# Reading a Kinase Surface: A Helical Minibinder on Mussel TSSK

The target is TSSK from the mussel Mytilus coruscus, a protein whose name marks it as a member of the testis-specific serine/threonine kinase family. The chain used here may be only one domain of it.

Target sequence: MNENGLMSVEATLSLFSQIVKAVEYCHSIGIAHNDIKLENVLLSNGCVKLADFGFAKSSVIVAESEEFCGTLPYAAPEVIMGMEHNTMKADMWSMGVMLYVMLFGAFPFSDSDATSMVQAQISNTLSFPENTNEMLKSLVSSMLEPFVEKRADASSVRLALSQF

The site combines greasy and charged features. Met81, Met83, Ile122, Phe147 and Val148 offer hydrophobic surface. Glu64, Glu66 and Glu84 supply negative charge, Lys150 is positive, and Gln119, Ser123 and Asn124 add polar groups. Much of the site is loop, so exposed backbone is also available for hydrogen bonding.

The binder is a 65-residue helical minibinder that meets this surface with helices 1 and 4.

Starting design: MSRIKEMLIYVLRGKGYSFLIDEVYRIEDDDEVFEYLANYLRERGDERSMKLLDLVYIVYEALKQ

In silico complex, binder last:
């Protein structure tokens, strides 16, 4: 544990890699988690397990809606806006938030209401602490990409992690 | 294409307003795109259109900077 009470970058990426593998598997069989957050990550005998599939669905595309479901700090902008969306890509936004929290101990976007949250998410103001490794910035930014079609999927994140 | 237009088109598609996208493509100025959408949605005036207008405003304000 470093001087800030956070795991080392190496330990964080090792743990995150296990989570990505679990998410990649689920996505490969057509299942999205829909509530990815640190509270749903369990450690057992040196292994990482993703829990609480209570929101998990086999549908890749969710219809437009007026209601938001999920955990606001982890929710993708398209989910908060109630857009028809790709649930697997929404999972990958939440993965980006989770990695950011694991690395830095704070949410990348922290606001009290949905409107302010969406504005922060789609603006070009994602910031990182000074001296953050450029590969880490790139990896996090690839998941915290507001345009779903440009956002990294689980396979590309797993591949990027292999370069660390 | 501007980031404002790109995001507005994305939102229009995701909220079931794809029929507006062709005109958004044709309008070059981002302020004119915003006014076009705002005028259209305001004239319809129903609850769904007014909620989309809120999203259009959020996107425009977030990205015009």
């Amino acid at each position: 544990m470093n001087e800030n009470g956070l795991m080392s970058v190496e330990a964080t990426l090792s743990l995150f890699s296990q989570i990505v593998k679990a998410v990649e598997y689920c996505h490969s069989i057509g299942i999205a988690h829909n509530d990815i957050k640190l509270e749903n990550v369990l450690l057992s005998n040196g292994c990482v397990k993703l829990a609480d599939f209570g929101f998990a669905k086999s549908s890749v595309i969710v219809a437009e809606s007026e209601e938001f479901c999920g955990t606001l700090p982890y929710a993708a902008p398209e989910v908060i806006m109630g857009m028809e969306h790709n649930t697997m890509k929404a999972d990958m936004w939440s993965m980006g938030v989770m990695l950011y929290v694991m690395l830095f101990g704070a949410f990348p976007f922290s606001d009290s209401d949905a409107t302010s949250m969406v504005q922060a998410q789609i603006s070009n103001t994602l910031s990182f602490p000074e001296n953050t490794n450029e590969m880490l910035k790139s990896l996090v930014s690839s998941m915290l990409e507001p345009f779903v079609e440009k956002r990294a999927d689980a396979s590309s994140v797993r591949l990027a992690l292999s370069q660390f | 294409m501007s980031r404002i237009k790109e995001m507005l088109i994305y939102v229009l598609r995701g909220k079931g307003y794809s029929f507006l996208i062709d005109e958004v493509y044709r309008i070059e100025d981002d302020d004119e795109v915003f006014e076009y959408l705002a005028n259209y949605l305001r004239e319809r005036g129903d609850e769904r259109s007014m909620k989309l207008l809120d999203l259009v405003y959020i996107v425009y304000e977030a990205l015009k900077q």

On helix 1, the binder's Arg3, Glu6 and Met7 lie against target Phe147, and Glu6 also pairs with Lys150. Tyr10 and Val11 cover the target's methionines, Gly14 hydrogen-bonds backbone to backbone with Glu84, and Lys15 forms a salt bridge with Glu64. On helix 4, Lys51 pairs with Glu66, while Leu55, Ile58, Val59 and Ala62 meet Met81, Thr115, Val118, Gln119 and Ile122.

Everything below, structures and outcomes alike, is computed; nothing was measured in an assay. Each mutant is compared with the parent, meaning the best design so far.

## 1. Y25K

This swap replaces an aromatic residue with a positively charged one on helix 2 of the binder. In the parent, Tyr25 has no lasting contact with the target.

Predicted affinity is essentially unchanged, and the parent stays. Lys25 does not reach the target either, which probably explains the neutral result.

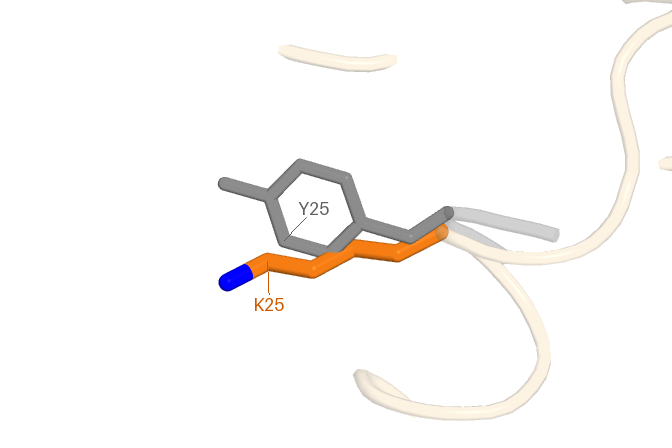
Y25K in close-up, with the old side chain in gray and the new one in orange; target residues would be blue, but none is close enough to be drawn. In every panel, a dashed line is a polar contact in that particular model; the description keeps to bonds found in a majority of the models.

## 2. E6Y + V11Y

Both swaps put tyrosine on helix 1. Glu6 rests on target Phe147 and forms a salt bridge with Lys150; Val11 sits against Met81.

The mutant is predicted to bind far worse, so the parent is kept. The model gives no reliable placement for the new side chains, leaving no contacts to interpret. Losing the negative charge opposite Lys150 may contribute, as may the added bulk, but the two swaps cannot be separated.

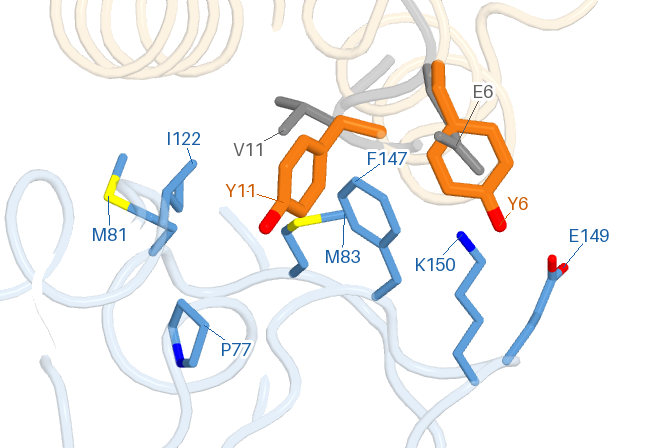
E6Y + V11Y beside target residues including Met81, Met83, Ile122, Phe147 and Lys150.

## 3. A62M

Ala62, near the end of helix 4, fits its small side chain against target Gln119 and Ile122. The swap puts a much longer hydrophobic residue there.

Computed binding goes down sharply, and the parent stands. The mutant's pose is too uncertain for its contacts to be read. A likely reason is size: the space that suits alanine may not admit methionine.

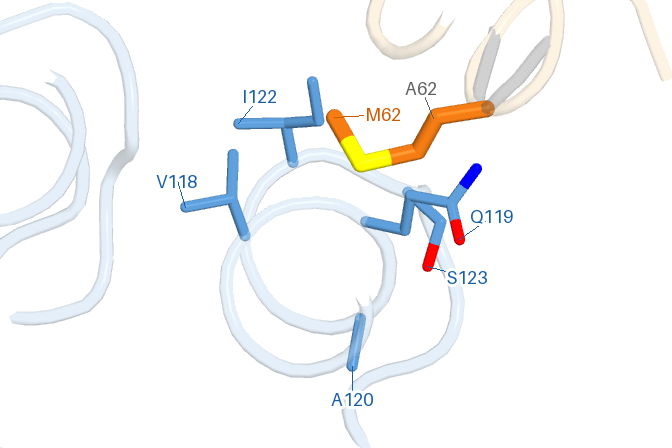
A62M, laid onto the earlier design's pose, near target Val118, Gln119, Ala120, Ile122 and Ser123.

## 4. I58L

Ile58 lies in the middle of the helix 4 contact, touching target Thr115, Val118 and Gln119. Leucine has the same size and greasiness but a different shape.

This mutant is predicted to bind better, and it becomes the new parent, carrying Leu58. The leucine keeps all three contacts, and the binder's backbone at this position now hydrogen-bonds to Gln119. Leu63 also reaches Ser123, while Lys15 loses a hydrogen bond to the backbone of Ser65. The change in shape may allow a slightly better fit, though the contacts alone do not settle it.

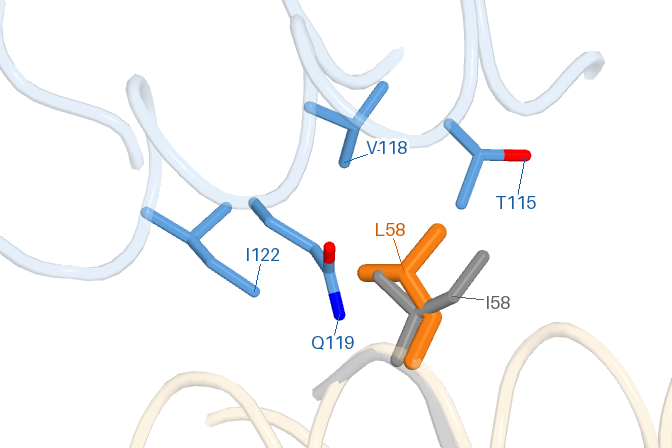
I58L against target Thr115, Val118, Gln119 and Ile122.

## 5. K51Y

Lys51 on helix 4 lies along target Glu66 and forms a salt bridge with it. The swap trades that charge for an aromatic ring with a hydroxyl group.

Predicted affinity is about the same, and the parent is retained. Tyr51 still rests on Glu66, and its side chain hydrogen-bonds to the backbone of Met81. These contacts may offset the lost salt bridge, even though the binder's own Glu47 now sits close to the like-charged Glu66.

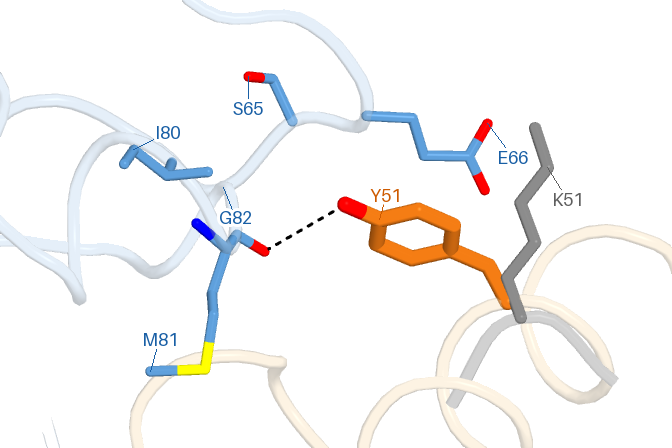
K51Y near target Ser65, Glu66, Ile80, Met81 and Gly82.

## 6. M7K + L58I

One swap puts a charge at position 7, where Met7 covers target Ile122 and Phe147. The other returns position 58 to isoleucine, replacing the leucine that touches Thr115, Val118 and Gln119.

The pair is predicted to diminish binding greatly, and the parent is unchanged. No trustworthy pose emerges. A charged lysine is a poor match for the greasy surface under Met7, which may be the larger problem since the starting design accommodated Ile58, but M7K is not tested alone.

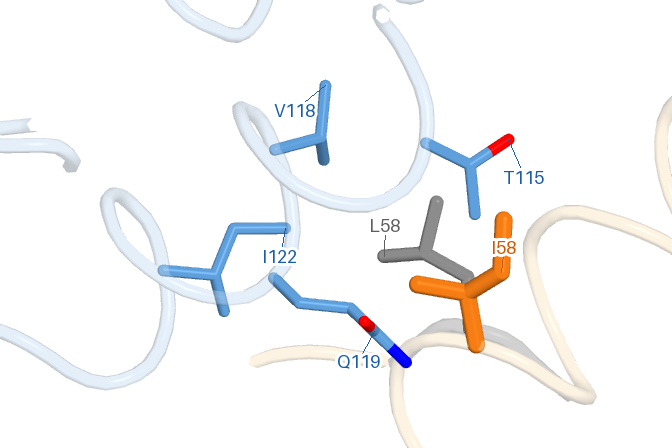
The L58I part of the double mutant, near target Thr115, Val118, Gln119 and Ile122.

## 7. R48L

Arg48, on helix 4, forms a salt bridge with target Glu64. Leucine is similar in reach to part of that side chain but has no charge.

Computed binding goes down, and the parent keeps its arginine. Leu48 makes only marginal contact with Glu64. The loss of a positive charge opposite an acidic residue is the probable cause.

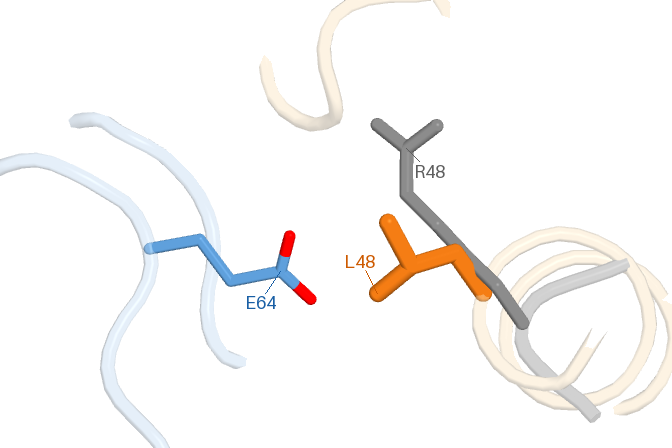
R48L beside target Glu64.

## 8. E6M + A62M

Here methionine enters both helices. Glu6 contacts target Phe147 and pairs with Lys150; Ala62 sits against Gln119 and Ile122.

The mutant is predicted to bind far worse, and the parent remains. Its interface cannot be placed with any confidence. A62M alone already carried a large predicted penalty in the earlier parent, so bulk at position 62 is a reasonable suspect; what E6M adds is unknown.

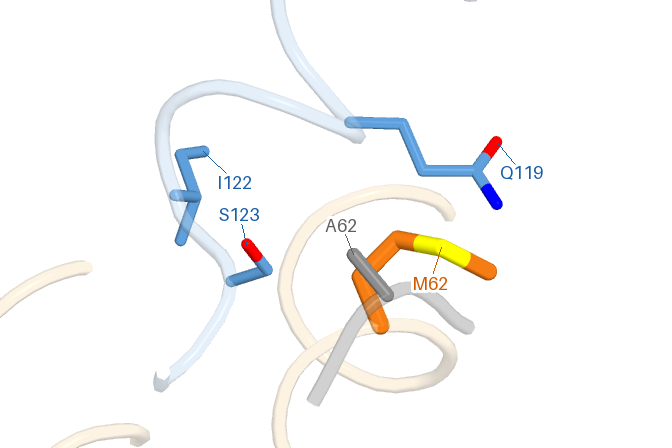
The A62M part of the double mutant, near target Gln119, Ile122 and Ser123.

## 9. G14R

Gly14 has no side chain, and its backbone hydrogen-bonds to the backbone of target Glu84. Arginine brings length and positive charge to this close meeting point.

Predicted affinity is much lower, so Gly14 stays in the parent. The new side chain has no dependable position in the model. Its bulk probably disturbs the close approach that glycine permits.

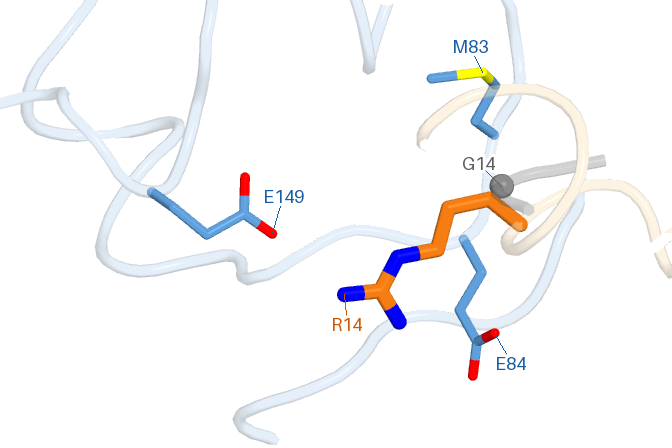
G14R near target Met83, Glu84 and Glu149.

## 10. Y10Q

Tyr10 lies across target Met83, Phe147 and Val148, and its side chain hydrogen-bonds to the backbone of Val148. Glutamine is smaller, polar and not aromatic.

The swap is predicted to boost binding, and Gln10 joins Leu58 in the new parent. The glutamine side chain hydrogen-bonds to the backbone of both Pro146 and Val148 while still touching Val148. Nearby, Arg3 lies against Phe147 and Met7 reaches Pro146, though Leu63 loses Ser123. The polar side chain seems to suit this exposed backbone, perhaps enough to repay the lost aromatic contact.

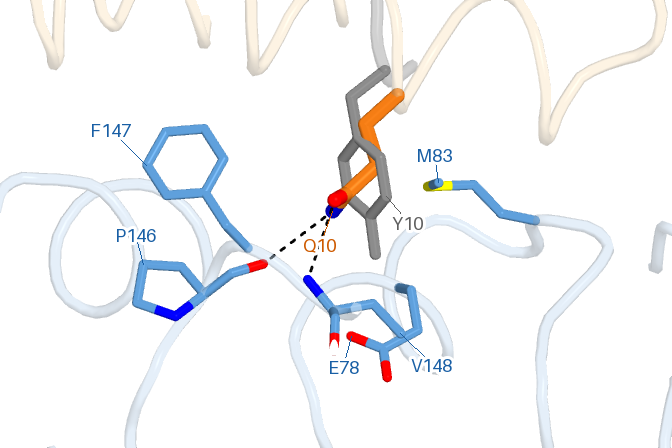
Y10Q beside target Glu78, Met83, Pro146, Phe147 and Val148.

## 11. Y25K

The helix 2 swap is now made in the improved parent. Tyr25 still has no lasting contact with the target.

Predicted affinity again barely moves, and the parent keeps its tyrosine. Lys25 also stays clear of the target, consistent with a position outside the interface.

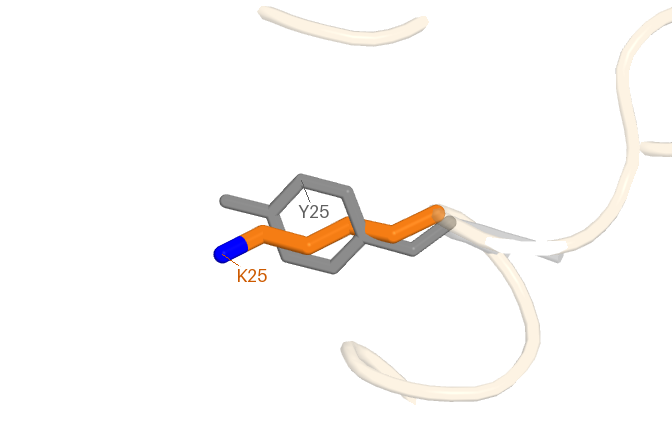
Y25K in the current parent, with no target residue close enough to be drawn.

## 12. R3F

Arg3, near the start of helix 1, rests on target Phe147, and its side chain hydrogen-bonds to the backbone of Ile122. The swap offers Phe147 an aromatic partner instead.

The mutant is predicted to bind worse, and Arg3 is kept in the parent. Phe3 does lie against Phe147, but the hydrogen bond to Ile122 is gone. Phenylalanine's side chain cannot form that bond, which likely accounts for at least part of the loss.

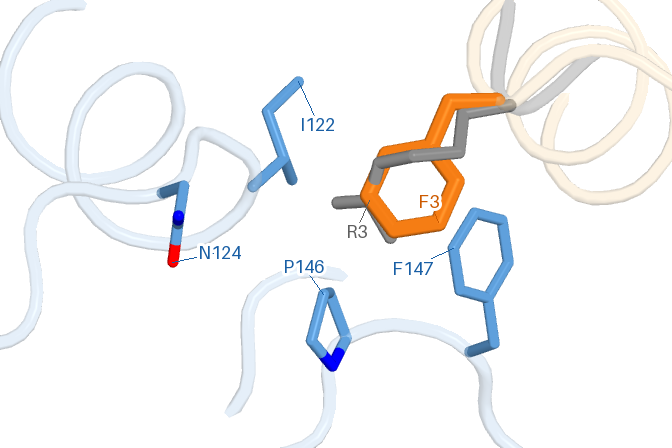
R3F near target Ile122, Asn124, Pro146 and Phe147.

## 13. K15L

Lys15 does several jobs at once: it touches target Glu64 and Met83, forms a salt bridge with Glu64, and hydrogen-bonds through its side chain to the backbone of Met81. Leucine can supply only the greasy part.

Computed binding drops by a large margin, and the parent is unchanged. Leu15 retains Met83 alone, and the neighbouring Arg48 loses its salt bridge with Glu64 as well. The missing positive charge is the likeliest reason.

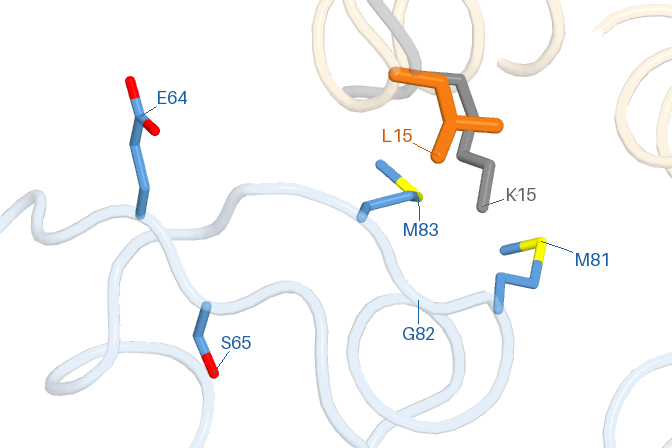
K15L beside target Glu64, Ser65, Met81, Gly82 and Met83.

## 14. I4A + L58S

Ile4, on helix 1, has no lasting contact with the target. Leu58 touches Thr115, Val118 and Gln119. Both swaps shorten the side chain, and the second also makes it polar.

Together they are predicted to bind better, and the new parent carries Ala4, Gln10 and Ser58. Ala4 remains away from the target. Ser58 keeps only Gln119, with a hydrogen bond from the binder's backbone, while Leu63 now meets Ile122. The smaller residue may let the helix settle differently, but the contacts do not explain the gain, nor show which swap produces it.

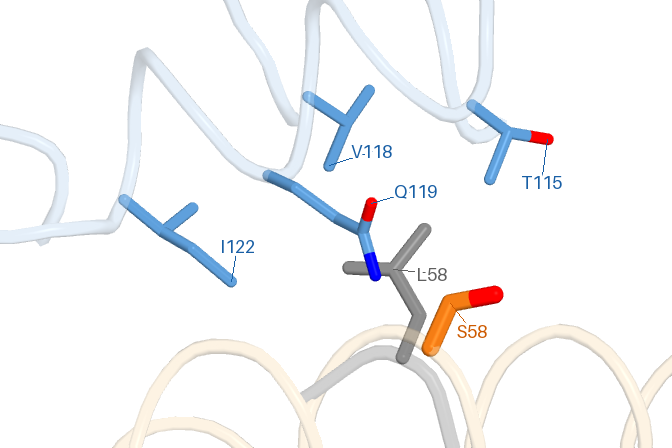
The L58S part of the double mutant, near target Thr115, Val118, Gln119 and Ile122.

## 15. L55S

Leu55 lies against target Met81 from helix 4. Serine is shorter and polar.

Predicted affinity is lower, and Leu55 stays in the parent. Ser55 has little contact left with Met81. Although Ala62 now touches Ser123, Arg3 loses its bond to the Ile122 backbone, Lys51 its salt bridge with Glu66, and Ser58 its backbone bond to Gln119. A small polar residue is probably a poor partner for methionine.

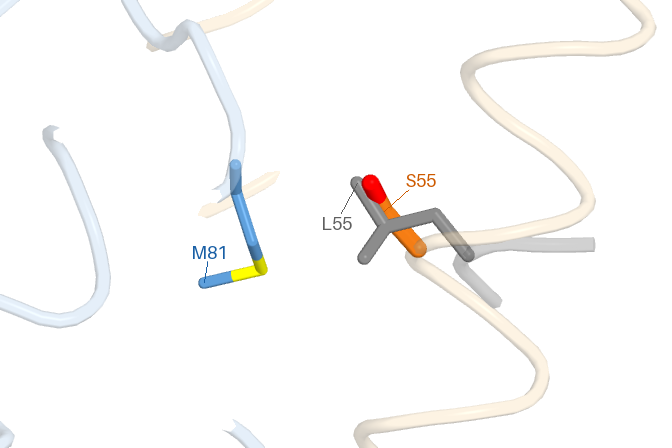
L55S beside target Met81.

## 16. K51R + L55S

This mutant pairs the serine at position 55 with a swap of one positive residue for another at position 51. Lys51 forms a salt bridge with target Glu66; Leu55 covers Met81.

It is predicted to bind worse, and the parent is retained. Arg51 preserves the salt bridge and also lies along Glu66, yet Ser55 again hardly meets Met81. Val59 loses Ile122, and the bonds made by Arg3 and the Ser58 backbone disappear. Since L55S alone has a similar predicted cost, the lost greasy contact is the likely source.

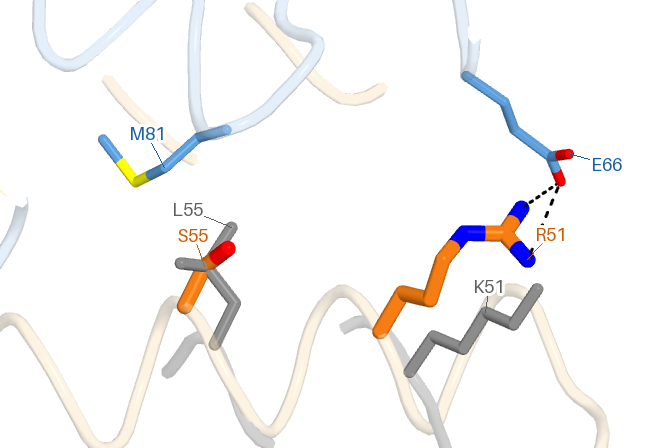
K51R + L55S near target Glu66 and Met81.

## 17. K51R

Now the charge-preserving swap stands alone. Lys51 contributes its salt bridge with target Glu66.

Computed binding is nearly level with the parent, which stays as it is. Arg51 makes the same salt bridge, and Lys15 adds a hydrogen bond to the backbone of Gly82. With the positive charge retained, a neutral result is unsurprising.

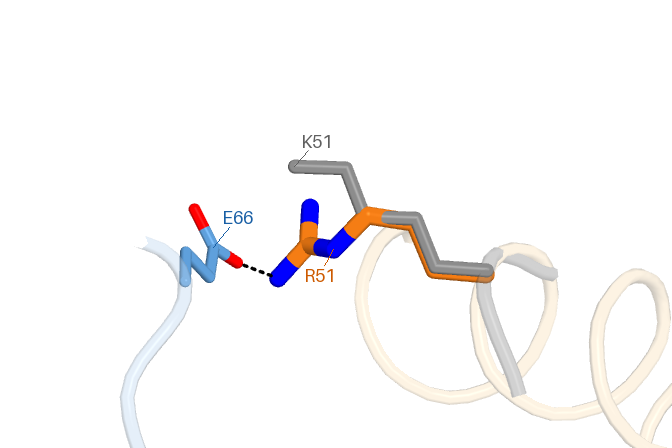
K51R beside target Glu66.

## 18. Y57E + S58I

Tyr57 has no lasting contact with the target, while Ser58 touches Gln119 and hydrogen-bonds to it through the binder's backbone. The swaps introduce a negative charge at one position and a greasy side chain at the other.

Predicted affinity is about the same, so the parent keeps both residues. Glu57 does not engage the target. Ile58 touches Thr115 and Gln119 and keeps the backbone bond, and Lys15 gains one to the backbone of Gly82. The retained Gln119 contacts may explain the small effect, though two swaps could also mask each other.

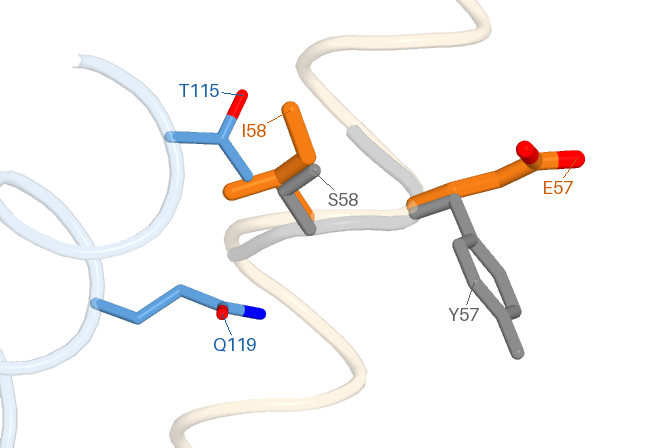
Y57E + S58I near target Thr115 and Gln119.

## 19. G14R

Arginine returns to position 14, this time in the current parent. Gly14 still hydrogen-bonds backbone to backbone with target Glu84.

The mutant is predicted to bind far worse, and the parent holds. This time the contacts can be read: Arg14 keeps the backbone bond, touches Met83 and forms a salt bridge with Glu84. Yet Gln10 loses its bond to Pro146 and its contact with Val148, and Val11 leaves Met81. The bulky side chain probably shifts its neighbours, at a cost the new salt bridge does not repay.

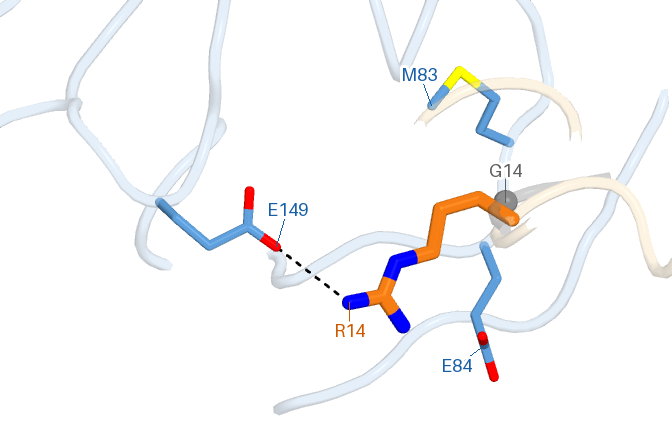
G14R in the current parent, near target Met83, Glu84 and Glu149.

## The best design

The best design is the last parent, which differs from the starting design by I4A + Y10Q + I58S. It is predicted to bind far better than the start, with a confidently modelled interface.

Final design: MSRAKEMLIQVLRGKGYSFLIDEVYRIEDDDEVFEYLANYLRERGDERSMKLLDLVYSVYEALKQ

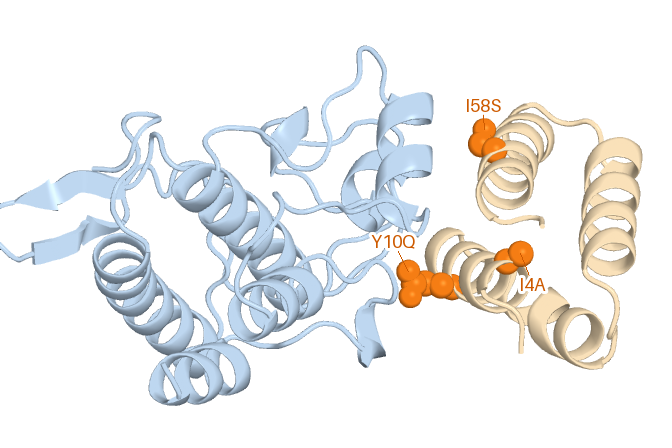
The whole final complex, with the target in pale blue, the binder in pale orange, and the side chains that differ from the start as orange spheres.

## What this target wants from a binder

The predictions favor positive charge facing the target's acidic residues. Lys15 matters most clearly, since it serves Glu64 and nearby backbone together; Arg48 supports it. Position 51, opposite Glu66, is more forgiving: lysine, arginine and even tyrosine come out about level.

They also favor side chains that can hydrogen-bond to the exposed loop backbone. Arg3 does this at Ile122, and Gln10 at Pro146 and Val148. In both places the more aromatic choice is predicted to be the weaker one, even though Phe147 lies nearby.

Greasy contact is still needed at Met81, where Leu55 outperforms serine in the predictions. Met7 and Val11 appear to serve the same kind of surface, and Glu6 faces Lys150, but these three were changed only alongside other residues, so their individual weight is uncertain. Val59 and Leu63 also touch Ile122 and were never varied.

Close packing calls for small residues at two points. Gly14 and Ala62 both sit where larger side chains carry a heavy predicted penalty, and at position 14 even a new salt bridge does not rescue the design. Position 58 is harder to pin down: leucine is favored over isoleucine in the starting design, while serine arrives in the best design together with I4A, so its own share is unknown.

What the predictions advise against, then, is removing positive charge near Glu64, placing bulk at positions 14 or 62, and putting a small polar residue over Met81. Position 25 lies outside the interface, and changing it is expected to matter little.